Sequence edits in a minibinder against a Bdellovibrio response regulatory domain

The target is a response regulatory domain-containing protein from Bdellovibrio sp. CG11_big_fil_rev_8_21_14_0_20_39_38.

Target sequence: MRLLLIDDNSEILSALKDYCLSMNLASFITTANSGREALGFCSSQDFDGIICDFEMPELDGITVFILMKEMLLKMPPFIIFSGNVEIAKHMAQEKNLDIHALINKPHFEQLTDALKDIKSQKGMKD

Starting binder sequence: MEIEVEEISLEEAKKRFGEDSIDIPAGSSKIFIEEDPDTNILYLVVVSRHEDGEVEVREFRVKLRSRRRRR

Co-folded model of the target and the binder:
Amino acid sequence: MRLLLIDDNSEILSALKDYCLSMNLASFITTANSGREALGFCSSQDFDGIICDFEMPELDGITVFILMKEMLLKMPPFIIFSGNVEIAKHMAQEKNLDIHALINKPHFEQLTDALKDIKSQKGMKD
Amino acid sequence: MEIEVEEISLEEAKKRFGEDSIDIPAGSSKIFIEEDPDTNILYLVVVSRHEDGEVEVREFRVKLRSRRRRR
């Protein structure tokens, strides 16, 4: 499973990458430290899932979702993984956004469950 | 959040980003990103080539939030 990890904190990106690889949740990981960089990667690569922080400079995670949904011909499952998820949940409900999951840091168990759900939907097995 | 979208012509895209800006594989897309530093508006121009070979170009205008930092 090919994942795109988006967070403006490089330490969090490193930890997420290590976690996903060690748990066999991904075979290939691309990291982006901004929404702008992430949009660039999506123009040249296909991903099976996206994990995105909410609170980022310039473009928050909800804005990144909206832009990707408009930009991509096929939108992959998109997960918000944030230290402040309640605002993102409100915005997603208000705008009726089809976000796969919104998860508080540091609940890696919930993140793992969401990623396994994506793998099951794509017919991928551990 | 304020996102505005407008379709632009292939000729306009070529003039702004070069003739090869629309030369992408079928079933793919490409983006060009420009920012107006005076107004904090991000311009995203998305070139999409559909499976039948038809090309579509859209410009998105996004107001950036430059004050998301801790106070």
């Amino acid at each position: 499973m090919r994942l795109l990890l988006i967070d403006d904190n490089s330490e969090i990106l490193s930890a997420l990458k290590d976690y996903c690889l060690s748990m066999n949740l991904a075979s290939f990981i691309t990291t982006a430290n901004s929404g702008r960089e992430a949009l660039g990667f999506c123009s040249s690569q296909d991903f099976d899932g996206i994990i995105c922080d909410f609170e980022m400079p310039e473009l928050d995670g909800i804005t990144v979702f909206i832009l990707m949904k408009e930009m991509l011909l096929k939108m992959p499952p998109f997960i918000i993984f944030s230290g402040n998820v309640e605002i993102a949940k409100h915005m997603a409900q208000e705008k009726n956004l089809d976000i796969h999951a919104l998860i508080n840091k540091p609940h890696f168990e919930q993140l793992t469950d969401a990623l396994k759900d994506i793998k099951s939907q794509k017919g991928m097995k551990d | 959040m304020e996102i505005e979208v407008e379709e632009i012509s292939l000729e306009e895209a070529k003039k702004r980003f070069g003739e090869d800006s629309i030369d992408i594989p079928a079933g793919s897309s490409k983006i060009f990103i420009e920012e107006d530093p005076d107004t904090n508006i991000l311009y995203l121009v998305v070139v999409s080539r559909h499976e039948d070979g038809e090309v579509e170009v859209r410009e998105f205008r996004v107001k950036l939030r430059s004050r998301r930092r801790r106070r």

All structures and binding effects described here are computed, not measured.

When introduced into the starting binder, R70S has no appreciable effect on predicted binding. Binder R70 lies in the C-terminal loop and makes no lasting contact with the target, and the serine only grazes target D8. The starting sequence remains the parent, meaning the best design so far, on which each variant is built and against which it is judged.

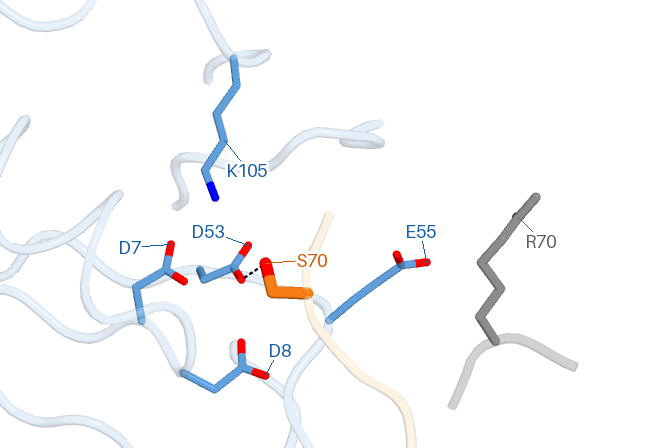
R70S near target D7, D8, D53, E55 and K105, with the old binder overlaid on the new pose, the old side chain in gray, the new one in orange and target residues in blue. Here and below, any dashes link polar atoms that lie close in one sampled model; some don't hold up in repeat predictions, and the text doesn't count them.

For I31R, predicted binding is essentially unchanged relative to the parent. Binder I31, on strand 2, rests against target S43 and M71. Arginine keeps the M71 contact and hydrogen-bonds to that residue's backbone, but the pose shifts. Binder V46 leaves target M71, and binder R58 loses its hydrogen bond to the backbone of target E70. Gains and losses may cancel, and the edit is not kept.

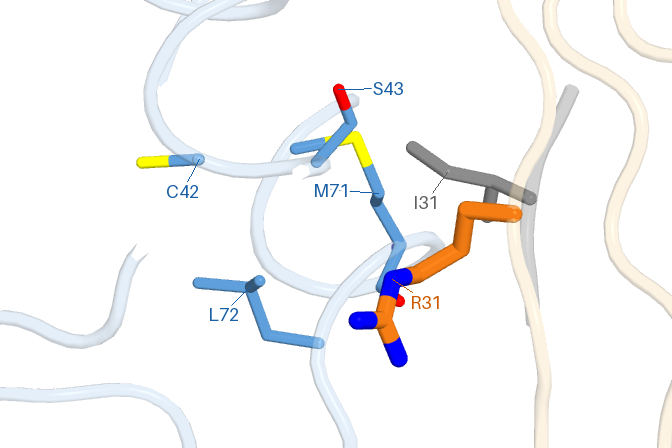
I31R with target C42, S43, M71 and L72, the old binder overlaid on the new pose.

In this binder, V46A boosts predicted binding. Both valine and alanine at this strand 3 position touch target M71, but with alanine in place, binder S48 also reaches target L73. The smaller side chain probably lets the strand settle closer to this hydrophobic stretch of the target. V46A becomes the parent.

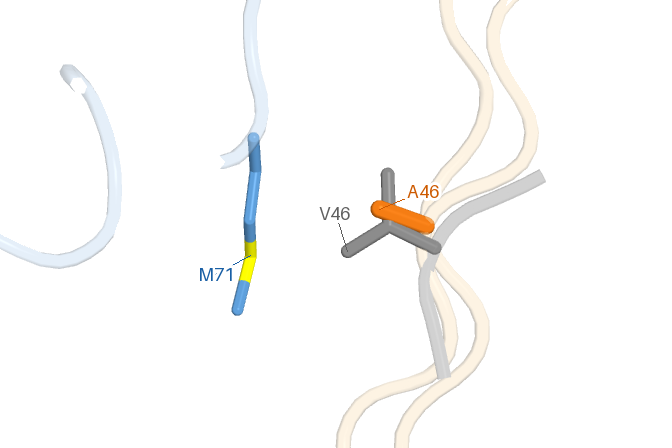
V46A beside target M71.

Made on the V46A parent, R70S leaves computed binding about the same. Neither arginine nor serine stays in contact with the target, which suggests that this part of the binder's tail contributes little. The parent stands.

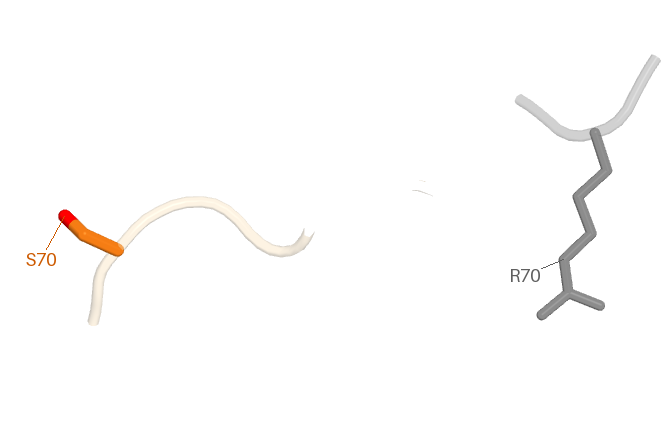
R70S, with the old binder overlaid on the new pose and no target residue close enough to draw.

Following M1S+I31M+L42W, the complex shows greatly impaired predicted binding. In the parent, binder M1 touches target T63 from the N-terminal loop, I31 meets target S43 and M71, and L42 on strand 3 lies against target R36. The variant has no reliable modelled pose, so its contacts cannot be read. Removing the methionine side chain, losing the branched isoleucine or adding a bulky tryptophan could each contribute. The variant is discarded.

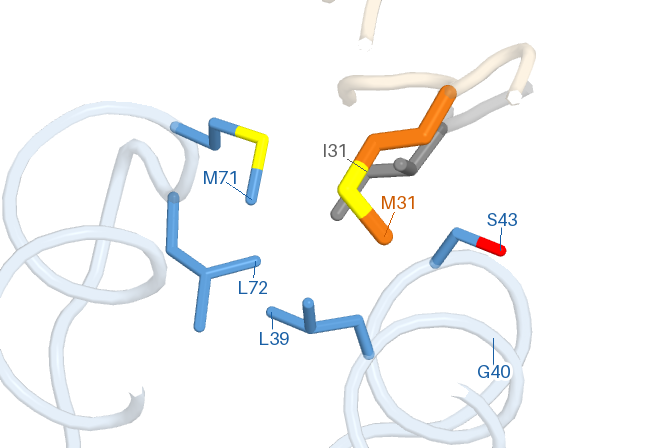
The I31M edit of M1S+I31M+L42W, with target L39, G40, S43, M71 and L72.

When introduced into the parent, K63P has little effect on modelled binding. This strand 4 position makes no sustained target contact as either lysine or proline. Binder I33 loses its contact with target R36, at no evident cost, and the edit is not kept.

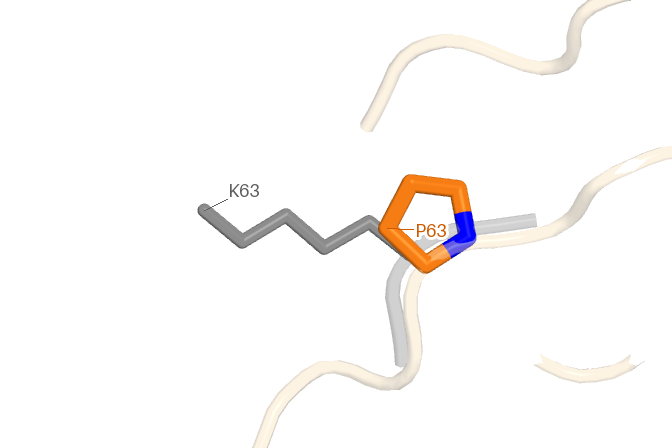
K63P, with no target residue close enough to draw.

For G27L, the prediction is binding on a par with the parent. Binder G27, on strand 2, only skims target L73, and leucine makes similarly glancing contact with target L73 and K74. The added hydrophobic surface apparently finds nowhere to bury itself, and glycine is retained.

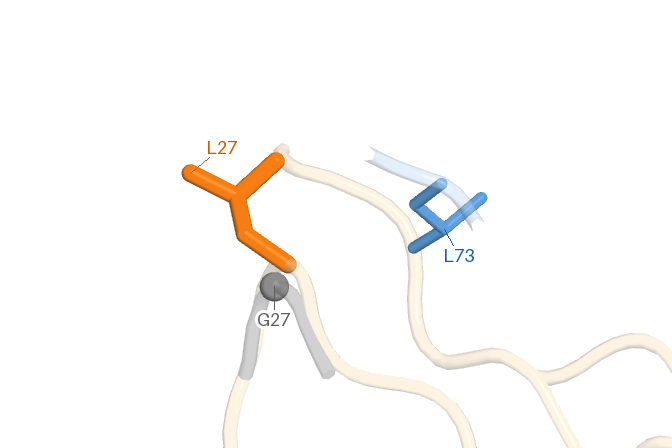
G27L beside target L73.

In this binder, S28L+I33Y+R65I reduces predicted binding. On strand 2, binder residue 28 only grazes target L73 before and after, while Y33 keeps the isoleucine's contact with target R36 but not that with L39. In the loop after strand 4, binder I65 still lies against target E58 and keeps the backbone hydrogen bond to it, but cannot form the arginine's salt bridge with target D60. The lost charge pair and the lost L39 contact are plausible causes, although neither is isolated. The parent stands.

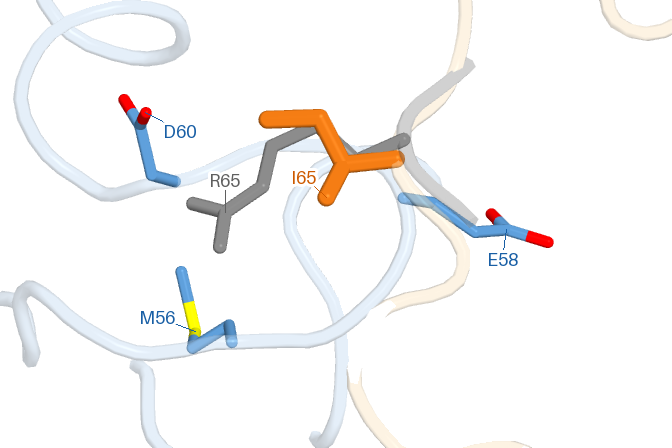
The R65I edit of S28L+I33Y+R65I, with target M56, E58 and D60.

With I31E, the predicted outcome is far poorer binding. The isoleucine's contacts with target S43 and M71 give way to a model with no dependable placement of the binder. A carboxylate is probably costly to bury against methionine. Arginine is tolerated here in the starting binder, perhaps because its longer chain offers M71 a nonpolar surface while its tip donates a hydrogen bond to the backbone. I31 is retained.

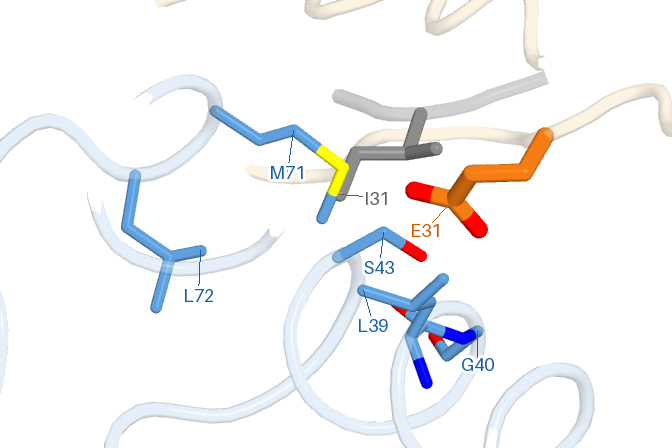
I31E with target L39, G40, S43, M71 and L72.

Following S29M, the complex shows much the same computed binding. Binder S29, on strand 2, touches target L72 and hydrogen-bonds to the backbone of target M71 and L73. Methionine replaces these bonds with nonpolar contact across the same stretch, while binder R65 loses its backbone hydrogen bond and packing with target E58. The exchange appears to be even, and the edit is not adopted.

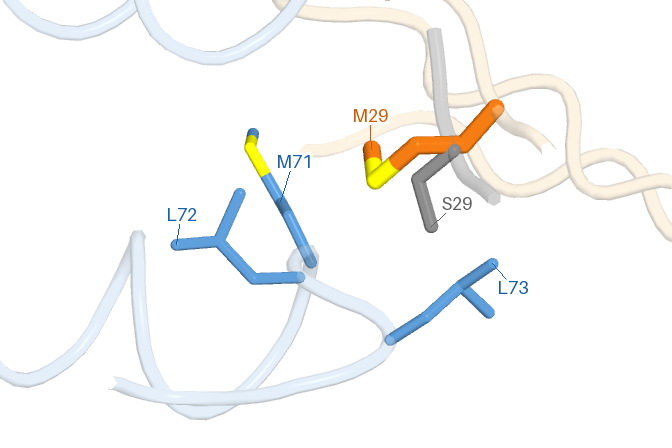
S29M with target M71, L72 and L73.

When introduced into the parent, E35M has no clear effect on predicted binding. Binder E35, on strand 2, forms a salt bridge with target R36 but also sits near the like charge of target E58. Methionine removes both the attraction and the repulsion, which may offset each other, and only brushes R36. Binder R65 again loses its hold on target E58. The parent stands.

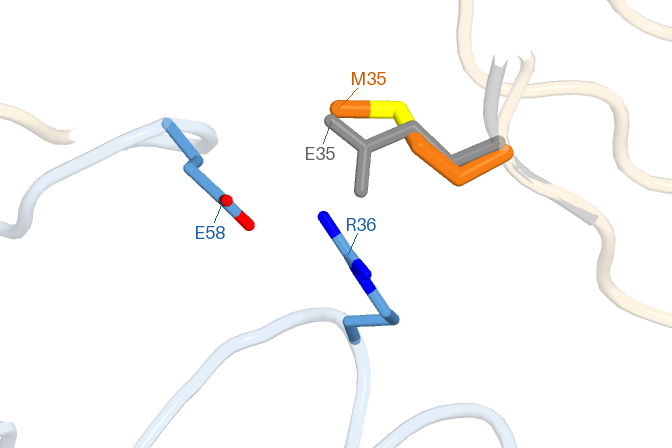
E35M with target R36 and E58.

For F60Y, modelled binding is about level with the parent. Binder F60, on strand 4, lies against target E70 and M71. Tyrosine preserves this packing and adds a hydrogen bond to the E70 backbone, but binder R58 loses its salt bridge with E70. One polar interaction seems to substitute for another, and phenylalanine is retained.

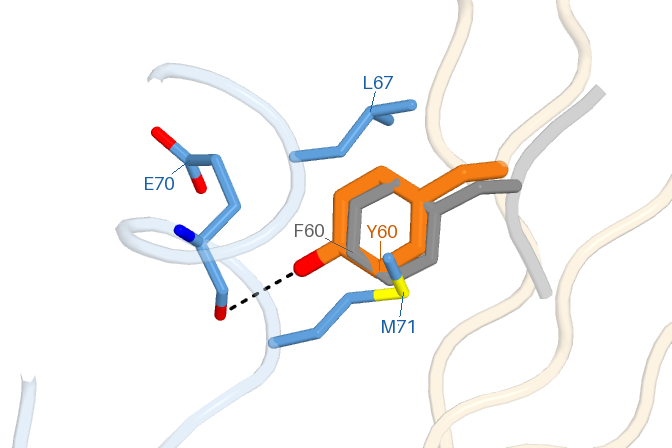
F60Y with target L67, E70 and M71.

In this binder, S48N boosts predicted binding. Binder S48, on strand 3, touches target L73. Asparagine keeps that contact and hydrogen-bonds to the backbone of target M71, while binder S29 gives up its own bond to that backbone. The longer amide side chain may be the better-placed partner at the end of this target helix. The new parent carries V46A+S48N.

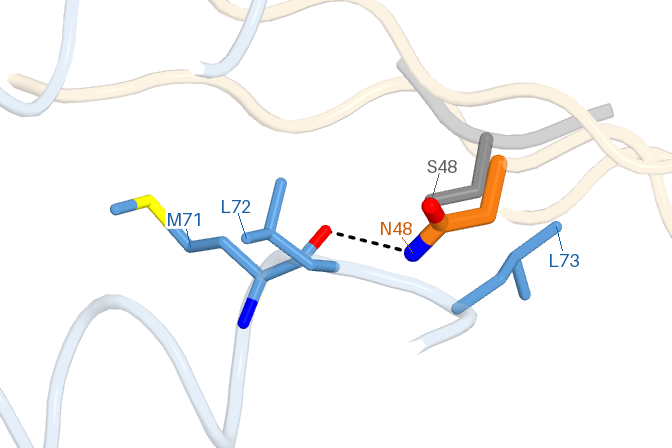
S48N with target M71, L72 and L73.

With L42K, the predicted result is much poorer binding. Binder L42 rests against target R36 in the parent, and with lysine the complex cannot be modelled with any confidence. A likely reason is that the edit puts a positive charge beside the arginine while removing a compact hydrophobic side chain. The edit is discarded.

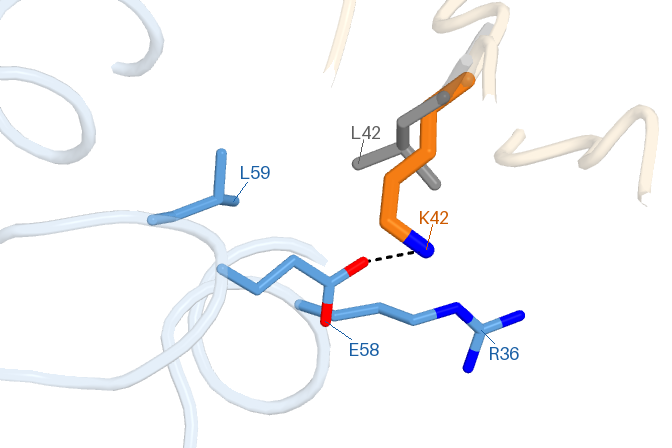
L42K with target R36, E58 and L59.

Following S29T+L44P+R70S, the complex shows greatly improved predicted binding. Binder T29 keeps the contact with target L72 and exchanges a hydrogen bond to the L73 backbone for a backbone-to-backbone bond with target S44. On strand 3, binder P44 touches target M71 as the leucine does, and S70 stays clear of the target. Elsewhere, binder I31 gains target C42, F60 gains target L67, V62 moves from target L67 to L59, and I33 loses target L39.

These changes suggest that the sheet reseats, with strand 2 closer to target residues 42 to 44. R70S is neutral alone in earlier parents, which points toward S29T, L44P or both, but their effects are not separated. The whole set passes into the new parent.

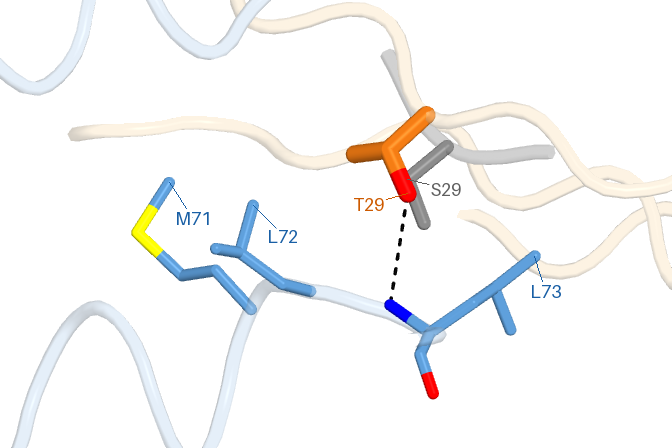
The S29T edit of S29T+L44P+R70S, with target M71, L72 and L73.

When introduced into this parent, I33V+A46F+R49K severely impairs predicted binding. The edited positions keep their partners: binder V33 meets target R36, F46 meets target M71, and K49 on strand 3 only grazes target L73. Elsewhere, binder H50 loses target L73, V62 returns from target L59 to L67, and L42 picks up L59. A large ring at position 46 may push the sheet away, which would fit the benefit of V46A, but the accompanying edits could also contribute. The variant is discarded.

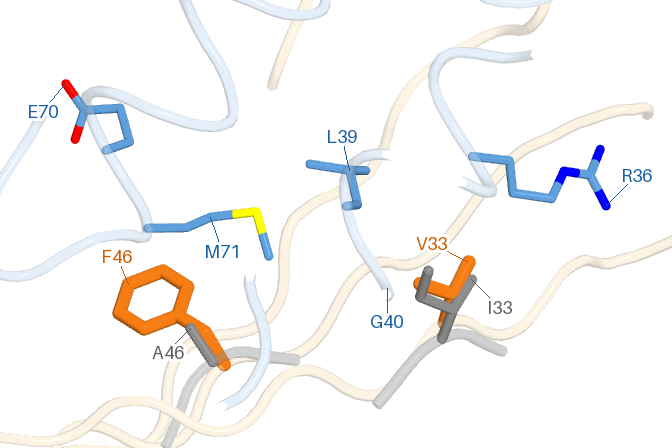
The I33V and A46F edits of I33V+A46F+R49K, with target R36, L39, G40, E70 and M71.

The best design overall carries S29T+L44P+V46A+S48N+R70S. It is predicted to bind far better than the starting binder, and its interface is modelled with confidence.

Final binder sequence: MEIEVEEISLEEAKKRFGEDSIDIPAGSTKIFIEEDPDTNILYPVAVNRHEDGEVEVREFRVKLRSRRRSR

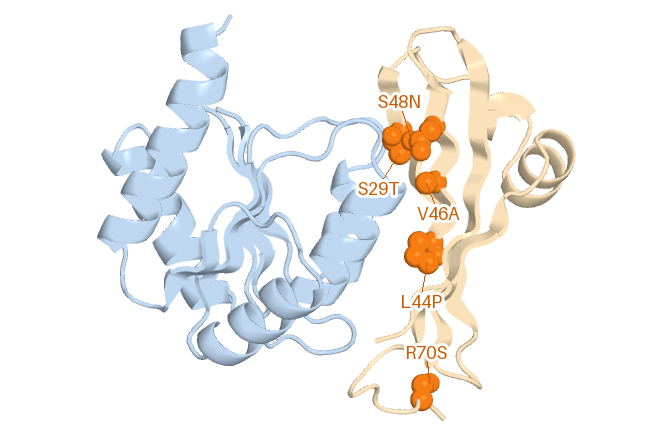
The whole final complex, with the target in pale blue, the binder in pale orange and side chains that differ from the start as orange spheres.

The predictions favor a binder that fits a largely nonpolar sheet face around target M71. Binder I31, P44, A46 and F60 provide this contact, with a small side chain preferred at 46 and either phenylalanine or tyrosine accepted at 60. Binder M1, I3, F60, V62 and L64 extend the hydrophobic cover over target L59, T63, I66 and L67, while T29, N48 and H50 meet target L72 and L73.

The favored polar contacts are an asparagine at binder 48 bonding to the target M71 backbone, and backbone hydrogen bonds from binder T29 and I31 to target S44 and S43. Salt bridges join binder E35, R58, R65 and R67 to target R36, E70, D60 and E58, respectively, although the E35 and R58 bridges can be traded away at little predicted cost. The predictions argue against glutamate at binder 31 and lysine at 42. Less certainly, because the evidence comes from combined edits, they also disfavor bulky rings at 33, 42 and 46 and the loss of arginine at 65.